Designing a nanobody against an abortive infection protein-like domain

The target is a Micrococcales protein containing an abortive infection protein-like C-terminal domain. The sequence used here may be just one domain of it.

Target sequence: MGNRCVGVLEALSAHVYDPAVHCPPGATVPPVDRTDIRIGAYIDQRLPGKSNEELRGLTKKASALSHKMKHSPKADRTTTGITADAVILLANILRRLEDG

Starting binder, a 125-residue nanobody: QVQLVESGGGLVQAGGSLRLSCAASGRTDSIRLMGWFRQAPGKEREFVAAINWRSGYTYYADSVKGRFTISRDNAKNTVYLQMNSLKPEDTAVYYCAARGGPKPGTSTDEYYDYWGQGTQVTVSS

Co-folded model of the target and the binder:
């Protein structure tokens, strides 16, 4: 996972995450590099209920895969390409939720 | 629609341990996060710990980090607070709280939908 993918994930997280909404009051806000936790909290709030189960799950798995791979620099070419696609999918999903 | 019942409080000597439990009943399928707060006499209620119900991600106040552990048992709809290395400063009424639905909120009362009645923890020196 290249440096640009890490920057994209942190930028996406910073754009959608609001501590006042997504962090329990009195708790320490998750670190900026825990984009999986921050994006996951946004998704839990934005896509509530059983009717959103599949979309919420897809989005969280894309976020989790992207987070995992930024800590795995020895991933093979196929996995790296799929992870890049997952980052793009995540960005598109978040953009559409924001427009809605 | 959700009821929270705390248990496990009591008197313990400094350096000792207690385990608090908070059992949720009612419409528990909506619970998204559960946590613990405490209030000592003459002080404002303060955050202690919370756990995200689905992800298991945990939050701790700095004053308890390393000494307290929050955990959950989803099958029993129960959250636990293991309190180790207790200090007299930990003396308080401990309250369980739960967030059920999505809503914006900047205060504890706006964020948490359900509260228990509290259980007393007293740590003697």
């Amino acid at each position: 996972m290249g440096n640009r993918c890490v920057g994209v994930l942190e930028a996406l997280s910073a754009h959608v995450y609001d501590p006042a909404v997504h962090c329990p009051p009195g708790a320490t806000v998750p670190p900026v590099d825990r984009t999986d936790i921050r994006i996951g909290a946004y998704i839990d709030q934005r896509l509530p209920g059983k009717s959103n189960e599949e979309l919420r799950g897809l989005t969280k798995k894309a976020s989790a895969l992207s987070h995992k791979m930024k800590h795995s620099p020895k991933a093979d070419r196929t996995t790296t390409g799929i992870t890049a696609d997952a980052v793009i999918l995540l960005a598109n999903i978040l953009r559409r939720l924001e427009d809605g | 629609q959700v009821q929270l019942v705390e248990s496990g409080g009591g008197l313990v000597q400094a350096g000792g341990s207690l385990r608090l439990s908070c059992a949720a009943s009612g419409r528990t399928d909506s619970i998204r996060l559960m946590g613990w707060f405490r209030q000592a006499p003459g002080k404002e209620r303060e955050f202690v710990a919370a756990i995200n119900w689905r992800s298991g991600y945990t939050y701790y106040a700095d004053s308890v980090k390393g000494r307290f552990t929050i955990s959950r048992d989803n099958a029993k709809n129960t959250v636990y607070l293991q309190m180790n290395s207790l200090k007299p400063e930990d003396t308080a009424v401990y309250y369980c709280a739960a967030r059920g639905g999505p809503k914006p909120g900047t205060s504890t009362d706006e964020y948490y939908d359900y509260w228990g009645q509290g259980t007393q923890v007293t740590v003697s020196s």

The site on the target has two parts. One, from A20 to P30 together with I37, is rich in proline and largely nonpolar. The other is more polar: helical D44 and Q45, the P48–G49–K50 loop, and R56, T59 and K60 on the next helix.

Numbering is sequential along each chain and follows no antibody scheme. Each step changes the best binder so far, called the template. All structures and binding effects here are predicted, and none is measured.

1. The changes are L33I in CDR1 and R99Y in CDR3. The leucine rests on target P24, and the arginine grazes target V21. With both in place, the binder is predicted to underperform the template. The variant has no reliable pose, so its contacts are unknown, and neither change can be blamed separately.

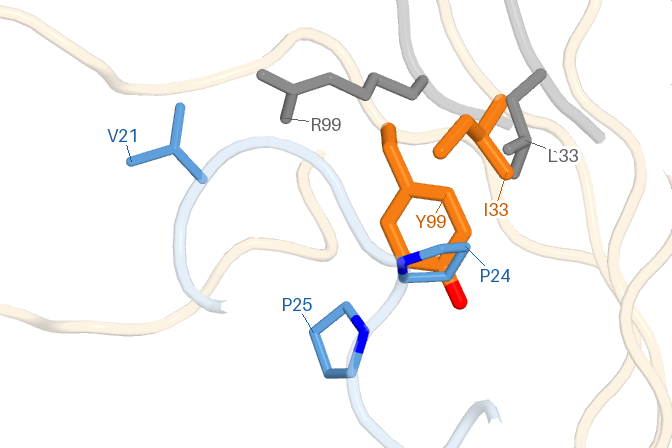
L33I and R99Y near target V21, P24 and P25, with old side chains gray, new ones orange and target residues blue. Only one of the repeated predictions is pictured each time, with dashes for its possible hydrogen bonds; the description keeps to bonds found in a majority of the models.

2. S55R puts a long, positive side chain in CDR2, where the serine has no steady contact with the target. The variant is dropped, as it is predicted to bind worse. It cannot be placed with confidence, so contacts do not explain the loss.

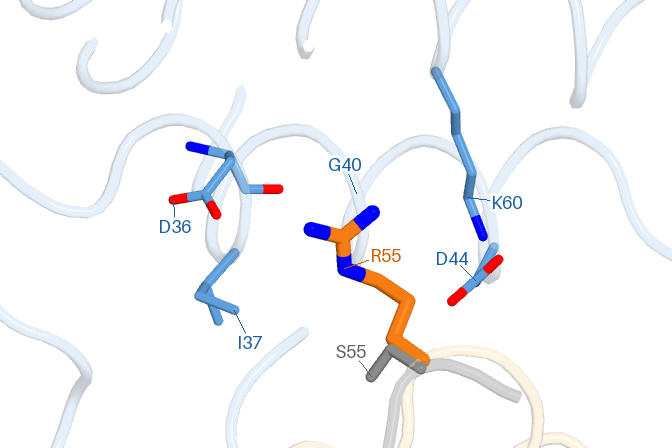
S55R with target D36, I37, G40, D44 and K60.

3. P102L and Y111G alter CDR3, where the proline lies against target Q45 and P48 and the tyrosine covers target C23, P24 and P25. With these in place, modelled binding is weaker than for the template. No dependable pose emerges. Removing a ring from the proline-rich patch is a plausible cost, but so is loosening the loop by replacing its proline.

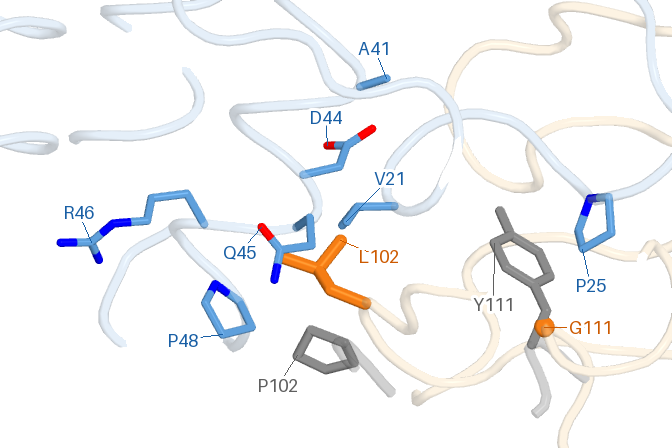
Y111G and P102L laid onto the template's pose, near target V21, P25, Q45 and P48.

4. R32H in CDR1 is paired with S55R. The old arginine hydrogen-bonds to the backbone of target D44 and touches target P48, while the serine has no steady partner. Relative to the template, predicted binding improves greatly, and both changes are carried forward. Binder H32 sits against target D44 and Q45, while binder R55 lies on target G40 and D44, forming a salt bridge with the latter. Elsewhere, binder D29 gains hydrogen bonds to the backbone of target G49 and K50, binder A50 meets target P24, and binder P102 loses its packing. Since S55R alone is unfavorable, the gain comes from R32H or from the combination. Perhaps the shorter histidine frees target D44 for the new arginine.

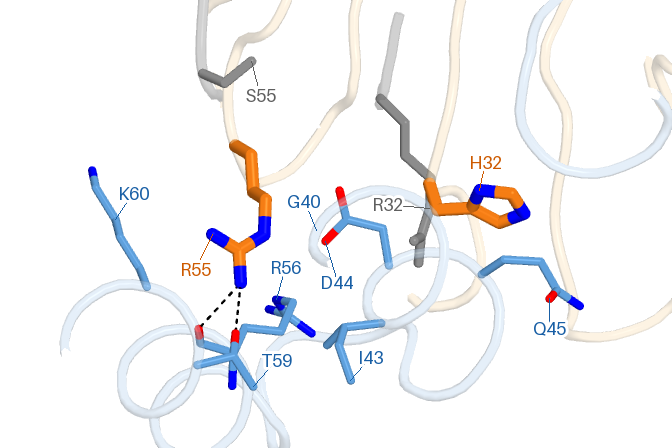
S55R and R32H with target G40, D44, Q45 and K60.

5. D29N turns a CDR1 carboxylate into a neutral amide. The aspartate rests on target G49, shares a backbone hydrogen bond with it, and also bonds to the backbone of target K50. Our model estimates that D29N greatly diminishes binding. Of these contacts, only the bond to G49 survives. Binder R54 also leaves target G49, and binder R55 stops packing against target D44. The two side chains are nearly the same size, so charge or hydrogen bonding is the likely difference.

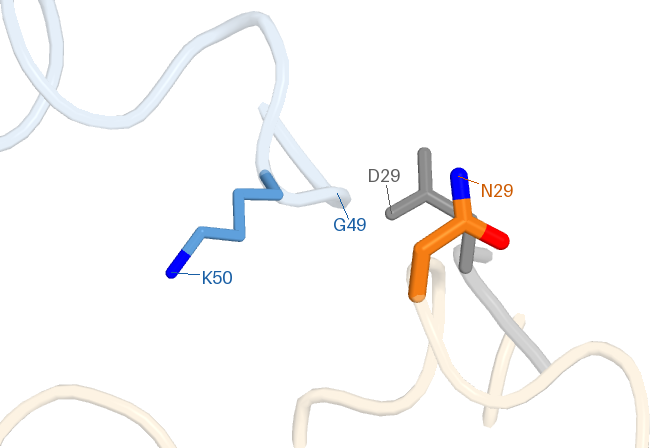
D29N beside target G49 and K50.

6. D29S puts a shorter, neutral side chain at the same contact with target G49 and K50. We would expect this variant's binding to be much weaker than the template's. The serine only brushes K50. Binder R54 and R55 lose the same contacts as in step 5, and binder R99 loses its hydrogen bond to the backbone of target V21. Polarity alone seems insufficient here, and a negative charge may suit the neighborhood of the target's lysine.

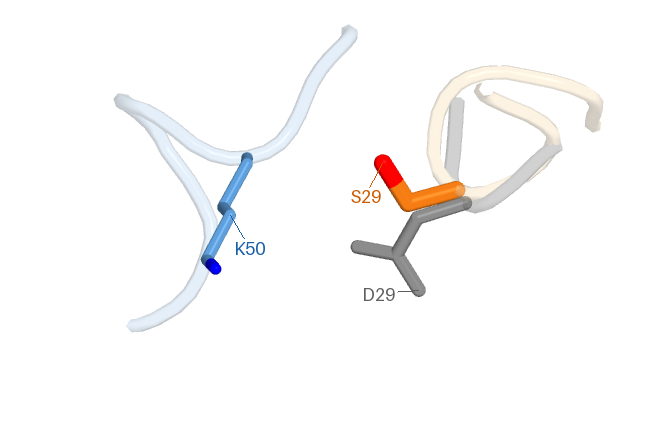
D29S near target K50, with the template laid onto the variant's pose.

7. Y59N replaces a CDR2 ring that spans target P24, A27 and P30. With it in place, the binder is predicted to underperform the template by a wide margin. There is no trustworthy pose, but aromatic faces generally stack well on prolines, and a small polar amide probably cannot cover the same surface.

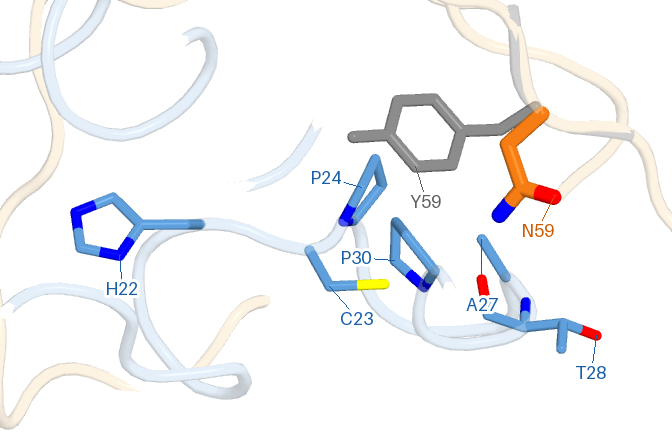
Y59N laid onto the template's pose, near target P24, A27 and P30.

8. S30V swaps a CDR1 serine that skims target P48 for a branched, nonpolar residue. This variant is set aside, being predicted to bind worse. The valine finds no steady contact. Binder R54 leaves target G49, binder R99 loses its bond to target V21, and binder R55 comes near the like-charged target K60. The cost may therefore be indirect, arising from a shift in how the loops sit.

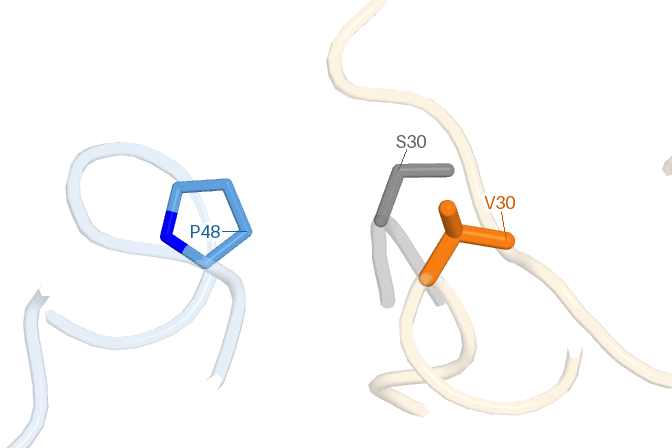
S30V beside target P48.

9. R99Q and Y112R move a positive charge along CDR3. The old arginine hydrogen-bonds to the backbone of target V21, and the tyrosine lightly touches target P24. With the pair in place, computed binding is far weaker than for the template, and the pose is uncertain. Losing the hydrogen bond or disturbing the loop could be responsible, but the changes cannot be separated.

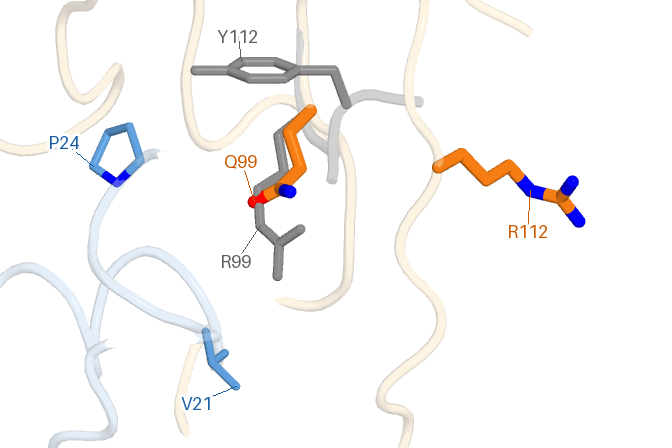
R99Q and Y112R laid onto the template's pose, near target V21 and P24.

10. K103I replaces a CDR3 lysine that only just reaches target Q45. Relative to the template, predicted binding deteriorates sharply. No reliable pose results, and so slight a contact does not explain so large a loss. A branched, nonpolar residue between two prolines may distort the loop.

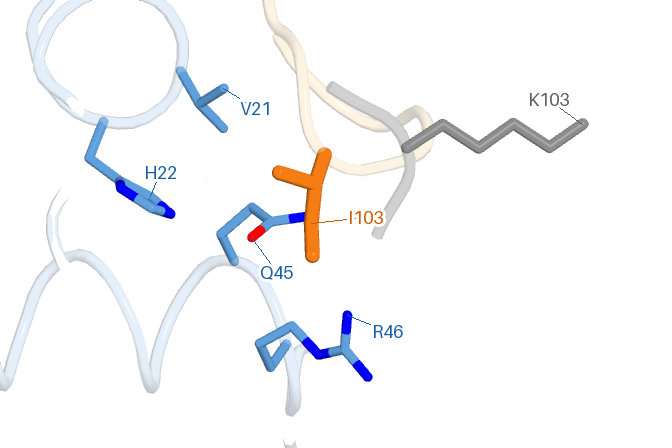
K103I laid onto the template's pose, near target V21, H22, Q45 and R46.

11. L33M exchanges the leucine on target P24 for a longer, unbranched side chain. Our model estimates that this boosts binding, and the variant becomes the template. The methionine still rests on P24, and its flexibility may allow a better fit. Binder R54 shifts from target G49 to target D44, while hydrogen bonds are lost from binder D29 to target K50 and from binder N52 to target D44. The contacts alone do not clearly explain the gain.

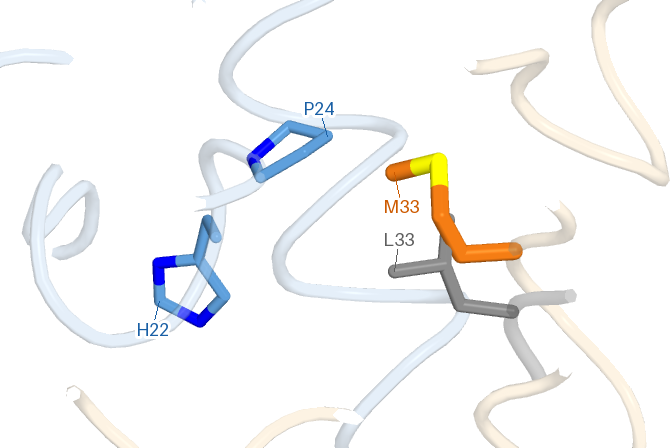
L33M with target H22 and P24.

12. D29E lengthens the acid lying against target G49, and K103T replaces a lysine that now has no steady target contact. We would expect this variant's binding to be much weaker than the template's. Its placement is unresolved. Either change could be responsible, since both positions have proved sensitive on their own.

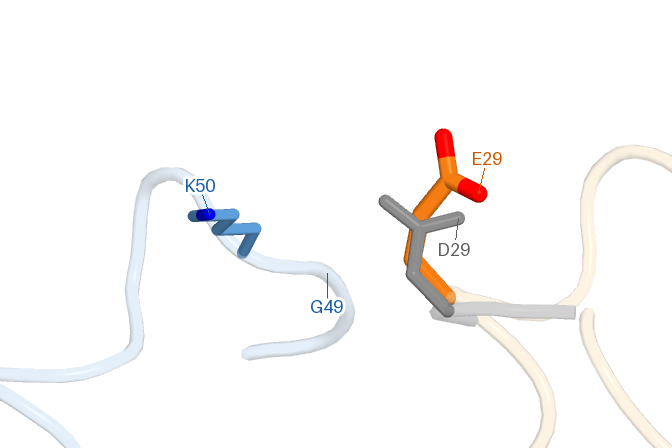
D29E beside target G49 and K50.

13. R99W and P102T both fall in CDR3. The arginine now grazes target V21 and Q45, and the proline's backbone hydrogen-bonds to target Q45. With both in place, the binder is predicted to fall far short of the template. No clear pose is found. The tryptophan's bulk, the lost charge or a less rigid backbone could each unsettle the loop.

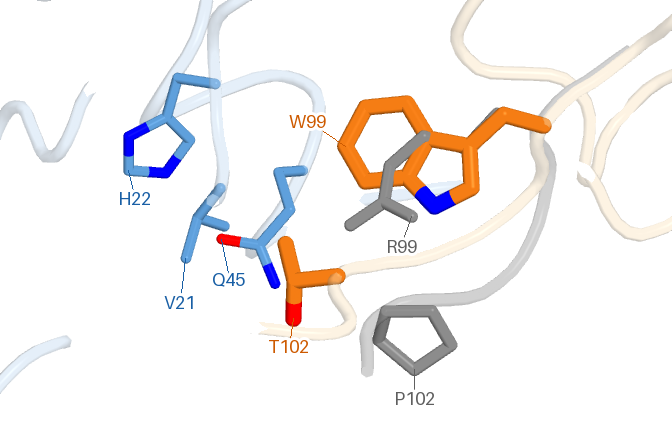
R99W and P102T laid onto the template's pose, near target V21, H22 and Q45.

14. Y57V shrinks the CDR2 side chain that leans on target P30 and I37. The variant is dropped, with much worse predicted binding. Its contacts cannot be read reliably, but valine, although nonpolar, probably lacks the ring's reach and flat face.

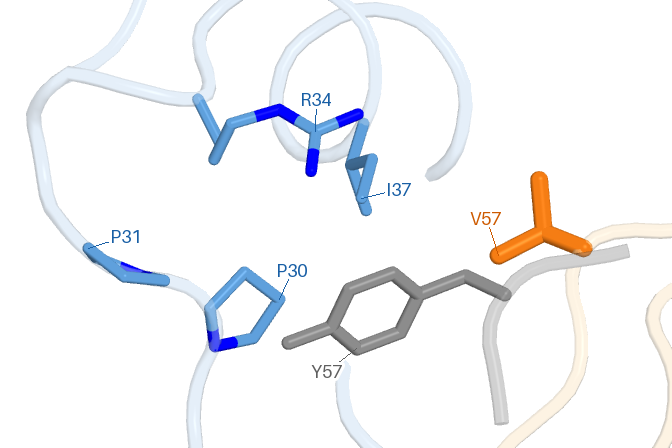
Y57V with target P30, P31, R34 and I37.

15. K103N and G105S alter the middle of CDR3, where the lysine has no steady partner and the glycine brushes target A20. With these in place, modelled binding is far weaker than for the template, and no firm pose emerges. Glycine permits backbone angles that serine disfavors, so loop shape may be the cause, though losing the lysine could matter as much.

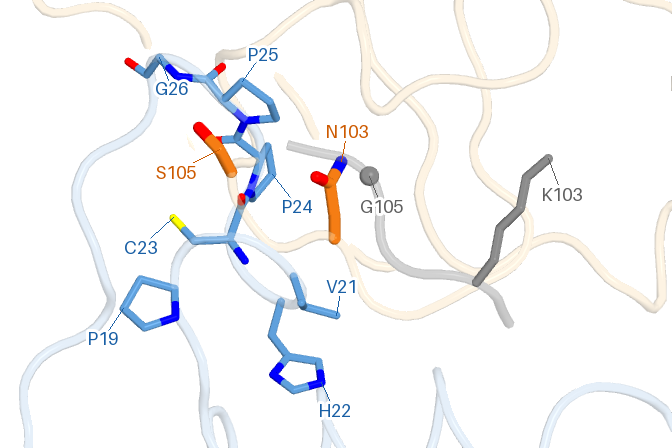
G105S and K103N laid onto the template's pose, near target P19, V21, H22 and P24.

16. Y57R offers a long, charged side chain in place of the ring on target P30 and I37. Relative to the template, computed binding deteriorates greatly. The pose is again uncertain. Taken with Y57V, this suggests that neither length nor nonpolar character alone replaces the ring. Nearby target R34 may also repel an arginine.

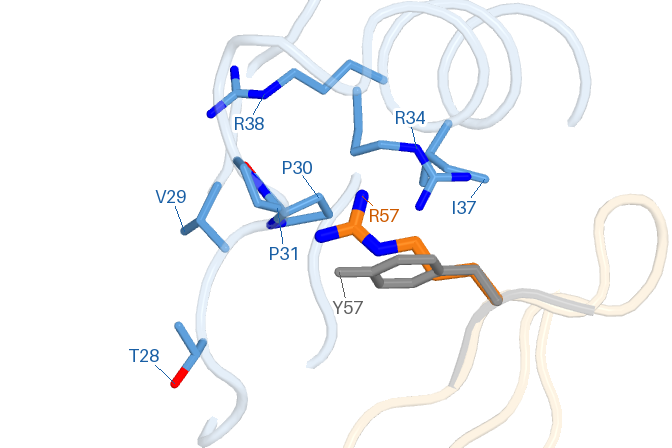
Y57R laid onto the template's pose, near target P30, R34, I37 and R38.

17. Y57M puts a flexible, nonpolar chain at that same contact with target P30 and I37, while R99T shortens the arginine skimming target V21 and Q45. Our model estimates that the pair greatly diminishes binding, and it gives no dependable pose. The result fits a preference for tyrosine at binder position 57, but R99T may contribute.

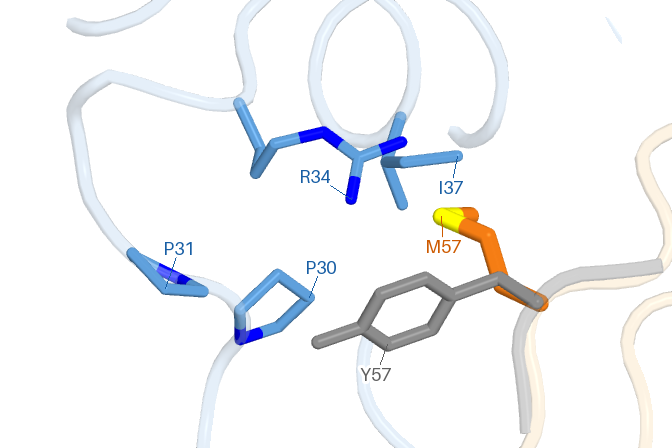
Y57M with target P30, P31, R34 and I37.

18. R54W replaces a CDR2 arginine that touches target D44 and R56, close to the latter's positive charge. We would expect this variant's binding to be stronger than the template's, and the change is kept. The tryptophan lies against target D44, P48, G49, K50 and R56. The backbones of binder W53, W54 and R55 all hydrogen-bond to target D44. Binder R55 gives up its packing and salt bridge with that aspartate and gains a hydrogen bond to target T59, while binder Y57 leaves target P30. Relief of charge repulsion, broader packing and the new hydrogen bonds probably outweigh these losses.

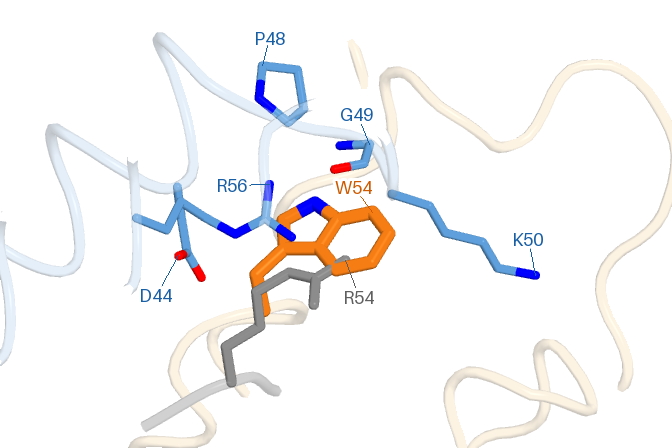
R54W with target D44, P48, G49, K50 and R56.

The best design overall carries R32H, L33M, R54W and S55R. It is predicted to bind far better than the starting nanobody, and its interface is modelled with confidence.

Final sequence: QVQLVESGGGLVQAGGSLRLSCAASGRTDSIHMMGWFRQAPGKEREFVAAINWWRGYTYYADSVKGRFTISRDNAKNTVYLQMNSLKPEDTAVYYCAARGGPKPGTSTDEYYDYWGQGTQVTVSS

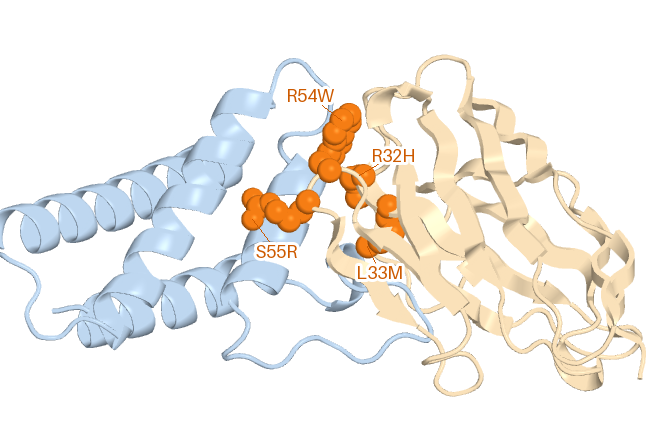
The whole final complex, with the target pale blue, the binder pale orange and side chains that differ from the start as orange spheres.

On the polar part of the site, the predictions favor a binder that surrounds target D44, with H32 beside it and the CDR2 backbone at positions 53 to 55 supplying hydrogen bonds. Binder position 54 does better with a broad, neutral ring than with a positive charge next to target R56. Arginine at binder position 55 is favored in company with H32, but not as a lone change. At binder position 29, against target G49, aspartate is preferred to asparagine or serine.

On the proline-rich part, the predictions favor aromatic and nonpolar cover: binder Y57 on target I37, binder Y59 on target P24 and A27, and a flexible binder M33 on target P24. Binder Y111 covers target V21 and C23 to P25, though it is only altered in a pair. The binder's framework F47 lies on target G26 and A27 and is never varied.

The predictions argue against trading the CDR2 tyrosines for small or charged residues, and against valine at binder position 30. They also favor leaving CDR3 intact, where binder R99 and G105 bond to the backbone of target V21 and A20, respectively. Every variant in that loop is predicted to bind worse, although only K103I isolates one position. A residue that hardly touches the target is not necessarily free to change.